# A nanobody against a halobacterial response regulator

The target is a response regulator from Halobacteria, or possibly one domain of it.

Target sequence: MTAPETDETILVADDDEEIREVIRFKLQSEASVVTAADGHECWEYLQSHREDPPSVLVLDVMMPRMNGRQVLERVRDDEAFDAMAVVVLTSIGRSDQVVEALETGATDYMNKPFSPDELLARIRRARG

Starting nanobody, numbered sequentially rather than by an antibody scheme: QVQLVESGGGSVQAGGSLRLSCAASGQTSRLAGMGWFRQAPGKEREGVAALITVLDITYYADSVKGRFTVSLDNAKNTVYLQMNSLKPEDTALYYCAAARYFRRGRFLPSRWKYWGQGTQVTVSA

Every structure and binding verdict here is computed, not measured.

## The CDR2 and CDR1 contacts

Changing the nanobody's Val54 to His, in CDR2, has an unfavorable predicted effect on binding. Valine rests against target Leu102, Asp108 and Tyr109, while histidine trades that packing for a hydrogen bond to the target's Thr107 backbone. The new bond apparently does not repay the lost fit.

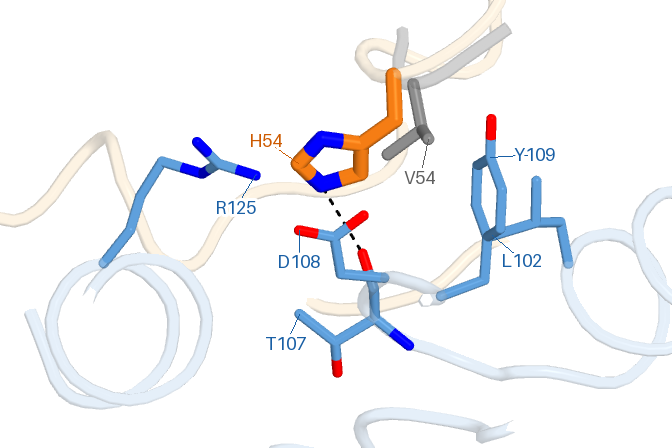
Val54 to His near target Leu102, Thr107 and Tyr109, with the old side chain gray, the new one orange and target residues blue. Each close-up shows one of several predicted models, with close polar atoms joined by dashes; only those that persist from model to model count as bonds in the text.

I'd call Arg30 to Glu, in CDR1, a loser for predicted binding. Arginine hydrogen-bonds to the target's Ala83 backbone and lies against its Arg127 and Gly128. Glutamate keeps none of this, and its negative charge may be unwelcome near the target's acidic Asp108.

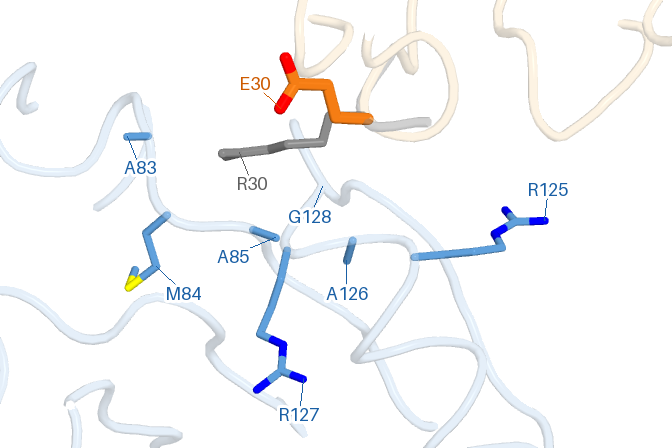
Arg30 to Glu beside target Ala83, Arg127 and Gly128.

If Ser29 to Tyr is introduced next door, the predicted verdict is no change. Serine touches target Arg125 and hydrogen-bonds to its backbone, whereas tyrosine leans on target Gly128. The nanobody's Arg100 gains a bond to the target's Ala126 backbone, but its Arg30 loses packing, so the changes may cancel.

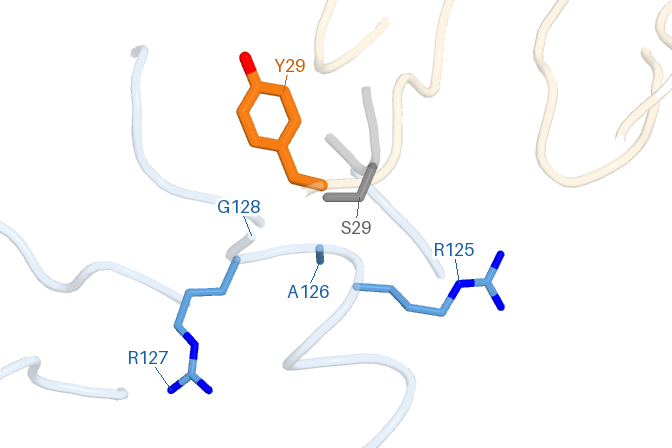
Ser29 to Tyr beside target Arg125 and Gly128.

## CDR3 and its neighboring loops

The design combining Ile57 to Val in CDR2 with Phe102 to His in CDR3 is predicted to bind less strongly. The shorter valine no longer packs against target Val99, and histidine loses the backbone hydrogen bond that phenylalanine makes with target Gly105. Either loss could be responsible.

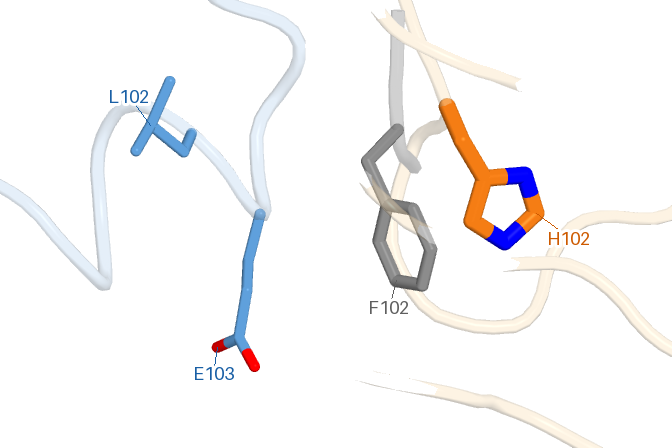
Phe102 to His near target Leu102 and Glu103.

Tyr101 to Thr with Arg104 to Leu, both in CDR3, has a severely unfavorable predicted effect. No reliable pose emerges. In the baseline, the tyrosine sits against target Arg76, Asp82 and Gly105 and hydrogen-bonds to Asp82, while the arginine only grazes the target. That makes losing the ring the likelier cause, though the pair cannot prove it.

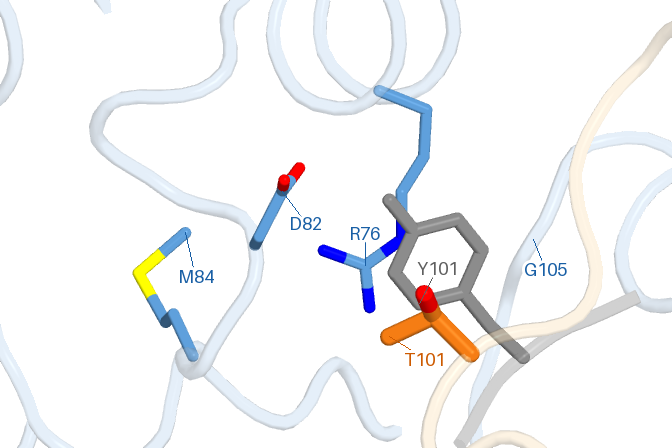
Tyr101 to Thr among target Arg76, Asp82 and Gly105.

Back in CDR1, I'd call Arg30 to Gln neutral for predicted binding. Glutamine keeps contact with target Gly128, and the nanobody's Arg100 takes over bonding to the target's Ala83 backbone. Since glutamine resembles glutamate without the charge, this position seems to object to an acid more than it needs a base.

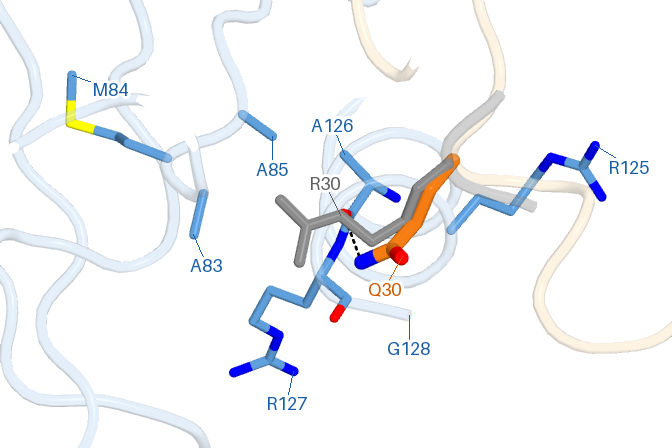
Arg30 to Gln beside target Ala83, Arg127 and Gly128.

If Val54 to His is introduced together with Arg100 to Trp in CDR3, the computed verdict is no change. Histidine now touches target Asp108, and tryptophan covers target Asp82 and Ala83, which arginine only brushed. Histidine alone fared worse, so the added ring plausibly compensates.

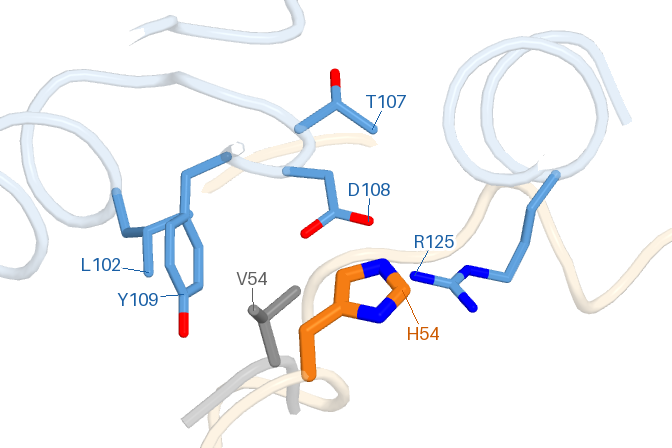
Val54 to His near target Leu102, Asp108 and Tyr109.

The Phe102 to Asp variant is predicted to bind far less strongly. It has no dependable pose, whereas the baseline joins this residue's backbone to target Gly105. A backbone bond does not itself require a ring, so the trouble may be a negative charge near target Glu103, or a change in loop shape.

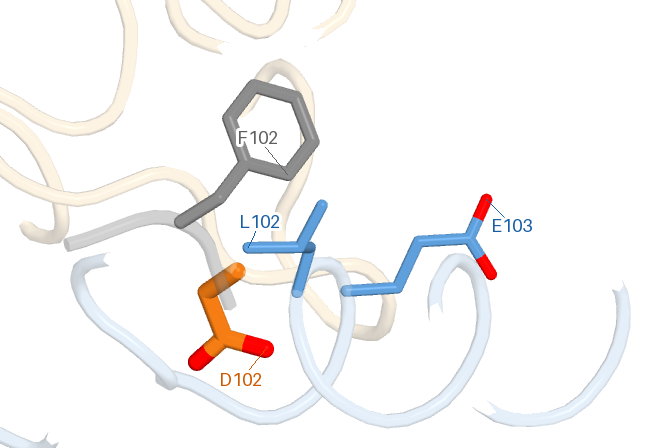
Phe102 to Asp laid onto the baseline's pose, near target Leu102 and Glu103.

Ser29 to Arg in CDR1 with Leu55 to Ile in CDR2 has essentially no predicted effect. Arginine gives up serine's bond to target Arg125, while isoleucine keeps target Leu102 and Tyr109 and adds Val99. Elsewhere, the nanobody's Val54 loses some packing and its Arg104 gains a salt bridge to target Glu73. The gains and losses seem to balance.

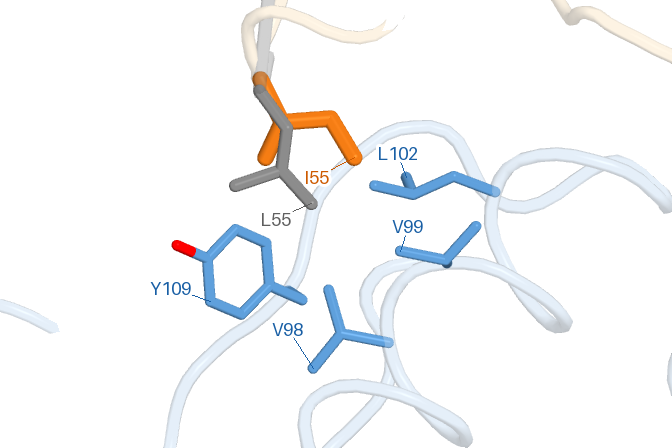
Leu55 to Ile among target Val99, Leu102 and Tyr109.

I'd call Arg104 to Lys neutral for modelled binding. Arginine makes only glancing contact, and lysine keeps the charge while forming a backbone-to-backbone hydrogen bond with target Glu103. That bond needs no particular side chain and brings no evident gain.

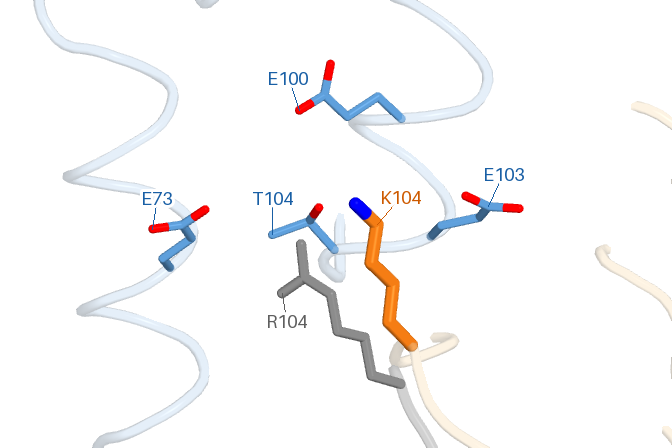
Arg104 to Lys near target Glu73 and Glu103.

If Arg103 to Gly and Arg104 to Asn are introduced, the predicted verdict is impairment. The nanobody's Arg103 forms a salt bridge with target Asp77 and a hydrogen bond to the target's Arg76 backbone, and glycine offers neither. Asparagine, like the arginine it replaces, hardly engages, so I suspect position 103 accounts for more of the loss.

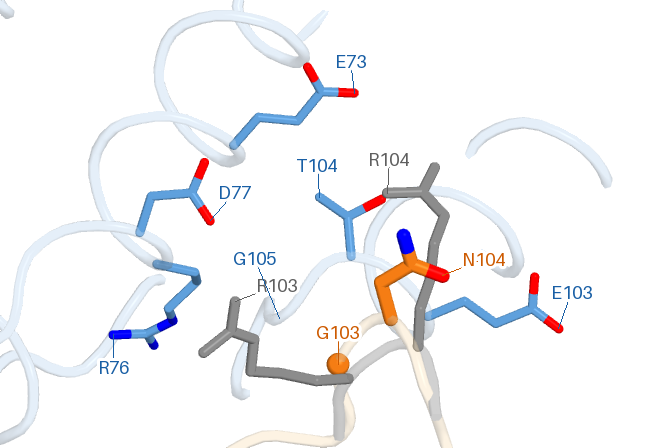
Arg103 to Gly and Arg104 to Asn near target Arg76, Asp77 and Glu103.

The variant with Leu55 to Gln and Phe102 to Gln is expected to bind about as strongly as the baseline. Gln55 retains leucine's contacts with target Leu102 and Tyr109, reaches Val98 and hydrogen-bonds to Tyr109. The nanobody's Gln102 preserves the backbone bond to target Gly105, so a ring is not essential there, at least in this pairing.

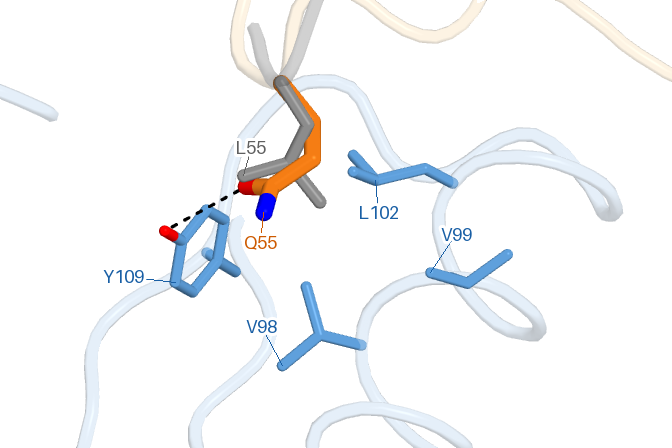
Leu55 to Gln among target Val98, Leu102 and Tyr109.

## CDR1 and the target's C-terminus

Ser29 to Phe has a favorable predicted effect, and this design becomes the baseline. Phenylalanine drops serine's hydrogen bond and only skims target residues Arg125 through Gly128. Nearby, the nanobody's Thr28 settles against target Gly128 and its Arg100 bonds to the target's Ala126 backbone, while its Arg30 sits close to the like-charged target Arg125. Tyrosine caused some similar shifts without a gain, so the contacts do not fully explain this result.

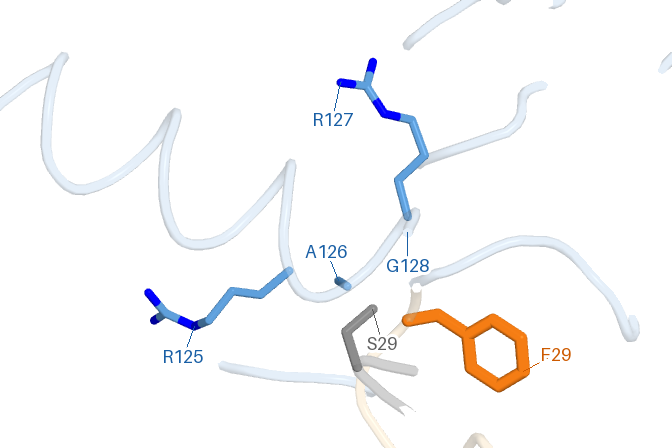
Ser29 to Phe beside target Arg125 through Gly128.

I'd call Thr28 to Asn with Arg30 to Ile a winner for predicted binding, and both substitutions join the baseline. Asparagine touches target Gly128 just as threonine did. Isoleucine keeps the backbone bond that arginine now makes with target Arg125, removes the charge repulsion and nestles against target Thr107, Asp108, Arg125 and Ala126. That looks like the source of the gain, although neither substitution is tested alone.

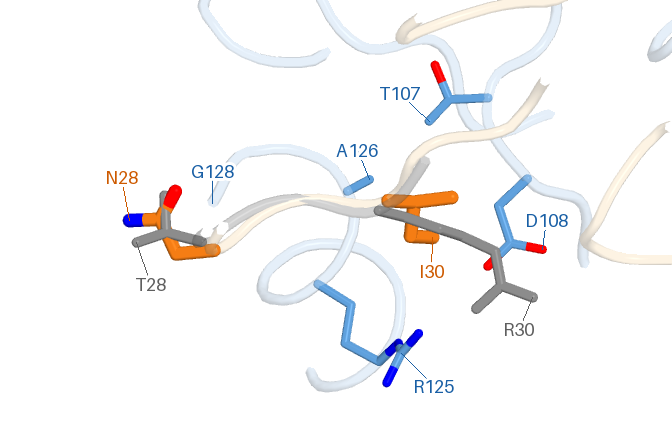
Arg30 to Ile and Thr28 to Asn beside target Thr107, Asp108, Arg125, Ala126 and Gly128.

If Ile30 to Val and Ala32 to Val are introduced, the predicted verdict is no change. Val30 retains only the packing against target Arg125, and Val32 touches target Thr107 as alanine did. The pair tolerates a smaller nonpolar residue at position 30, so isoleucine's full reach may be dispensable.

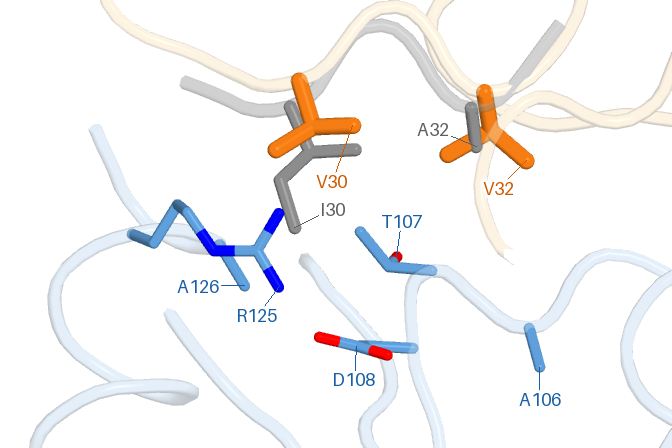
Ile30 to Val and Ala32 to Val near target Thr107 and Arg125.

## Around the target's Glu103 helix

The variant with Ile57 to Leu and Arg104 to Leu is predicted to bind about as strongly as the baseline. Leu57 maintains contact with target Val99. In this baseline, Arg104 forms a salt bridge with target Glu73; leucine exchanges it for packing on target Glu103 and keeps the backbone bond to that residue. This tolerance strengthens the suspicion that losing the nanobody's Tyr101 caused the earlier collapse.

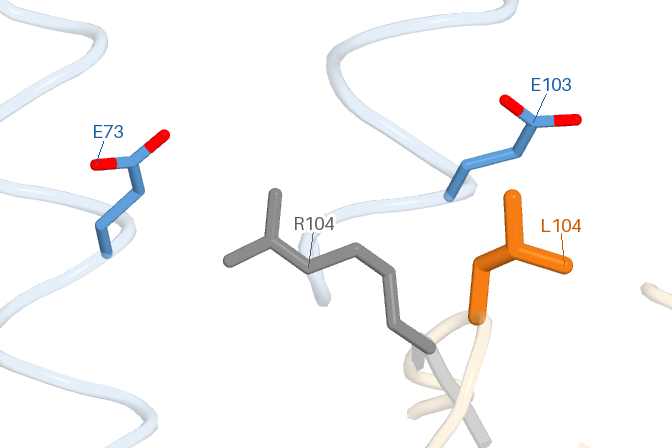
Arg104 to Leu near target Glu73 and Glu103.

Ile30 to Arg with Ile52 to Asn, in CDR2, has a strongly unfavorable predicted effect. Arginine loses isoleucine's packing and again puts positive charge beside target Arg125. The polar asparagine largely abandons target Leu102 and Glu103, which Ile52 covered, and the nanobody's Tyr101 loses its packing on target Asp82. Both substitutions may contribute.

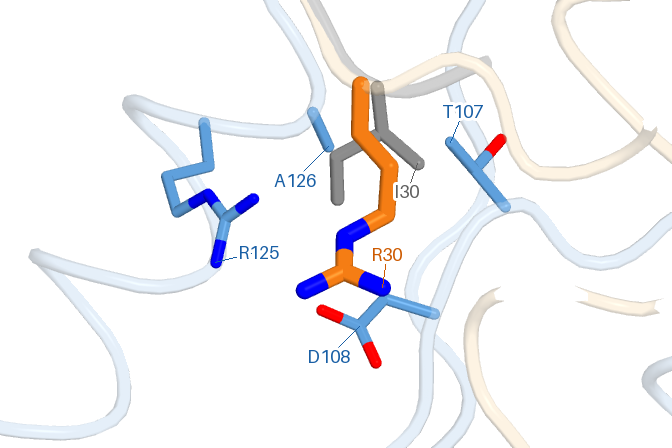
Ile30 to Arg near target Thr107, Asp108, Arg125 and Ala126.

I'd call Arg104 to Leu with Arg106 to Ser, both in CDR3, a winner for predicted binding, and the pair is carried forward. Leucine again swaps the salt bridge with target Glu73 for packing on target Glu103, keeping the backbone bond. Arg106 only brushed that glutamate, and serine makes no lasting contact. The same leucine brought no gain alongside Leu57, so the contacts leave this improvement unexplained.

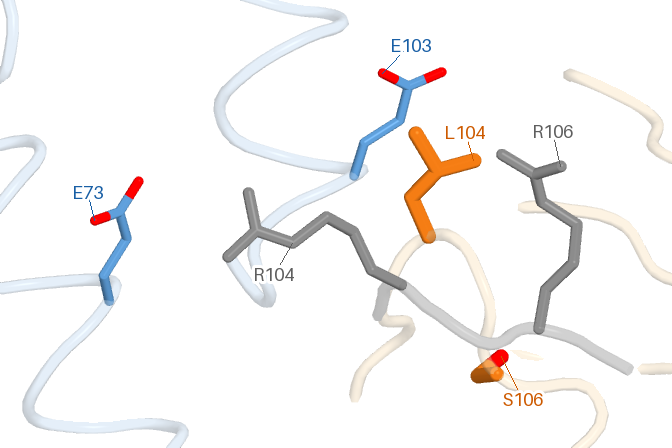
Arg104 to Leu and Arg106 to Ser near target Glu73 and Glu103.

## The whole interface

The best design carries Thr28 to Asn, Ser29 to Phe, Arg30 to Ile, Arg104 to Leu and Arg106 to Ser. It is predicted to bind far better than the starting nanobody, with a confidently modelled interface.

Its sequence: QVQLVESGGGSVQAGGSLRLSCAASGQNFILAGMGWFRQAPGKEREGVAALITVLDITYYADSVKGRFTVSLDNAKNTVYLQMNSLKPEDTALYYCAAARYFRLGSFLPSRWKYWGQGTQVTVSA

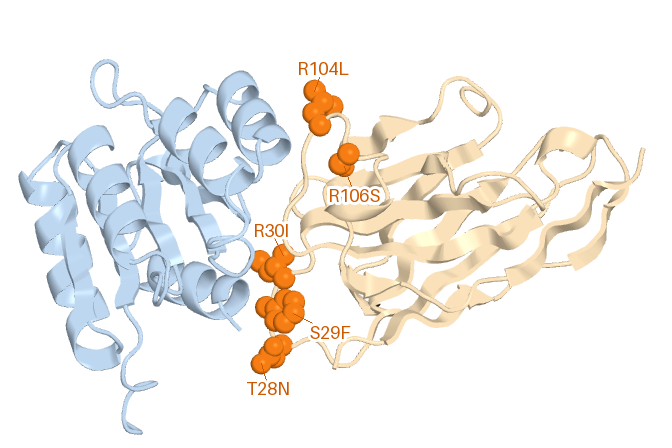
The final complex, with the target pale blue, the nanobody pale orange and side chains that differ from the start as orange spheres.

## What this target wants

In CDR3, the predictions favor keeping Tyr101 against target Arg76 and Asp82, and Arg103 paired with target Asp77. Nanobody positions 102 and 104 hold target Gly105 and Glu103 through backbone bonds. Phenylalanine or glutamine serves at 102, and 104 needs no positive charge.

In CDR2, they favor nonpolar side chains at 52, 54 and 57 over the target's Val99 and Leu102 patch, with Tyr59 retained to hydrogen-bond to target Glu103. Position 55 also accepts glutamine, which can bond to target Tyr109. In CDR1, they favor phenylalanine at 29 and a branched nonpolar residue at 30, beside target Arg125.

They argue against acids at nanobody positions 30 and 102, and against histidine at 54 on its own. With less certainty, because these substitutions come in pairs, they also discourage arginine at 30, asparagine at 52 and shortening Ile57, Tyr101 or Arg103.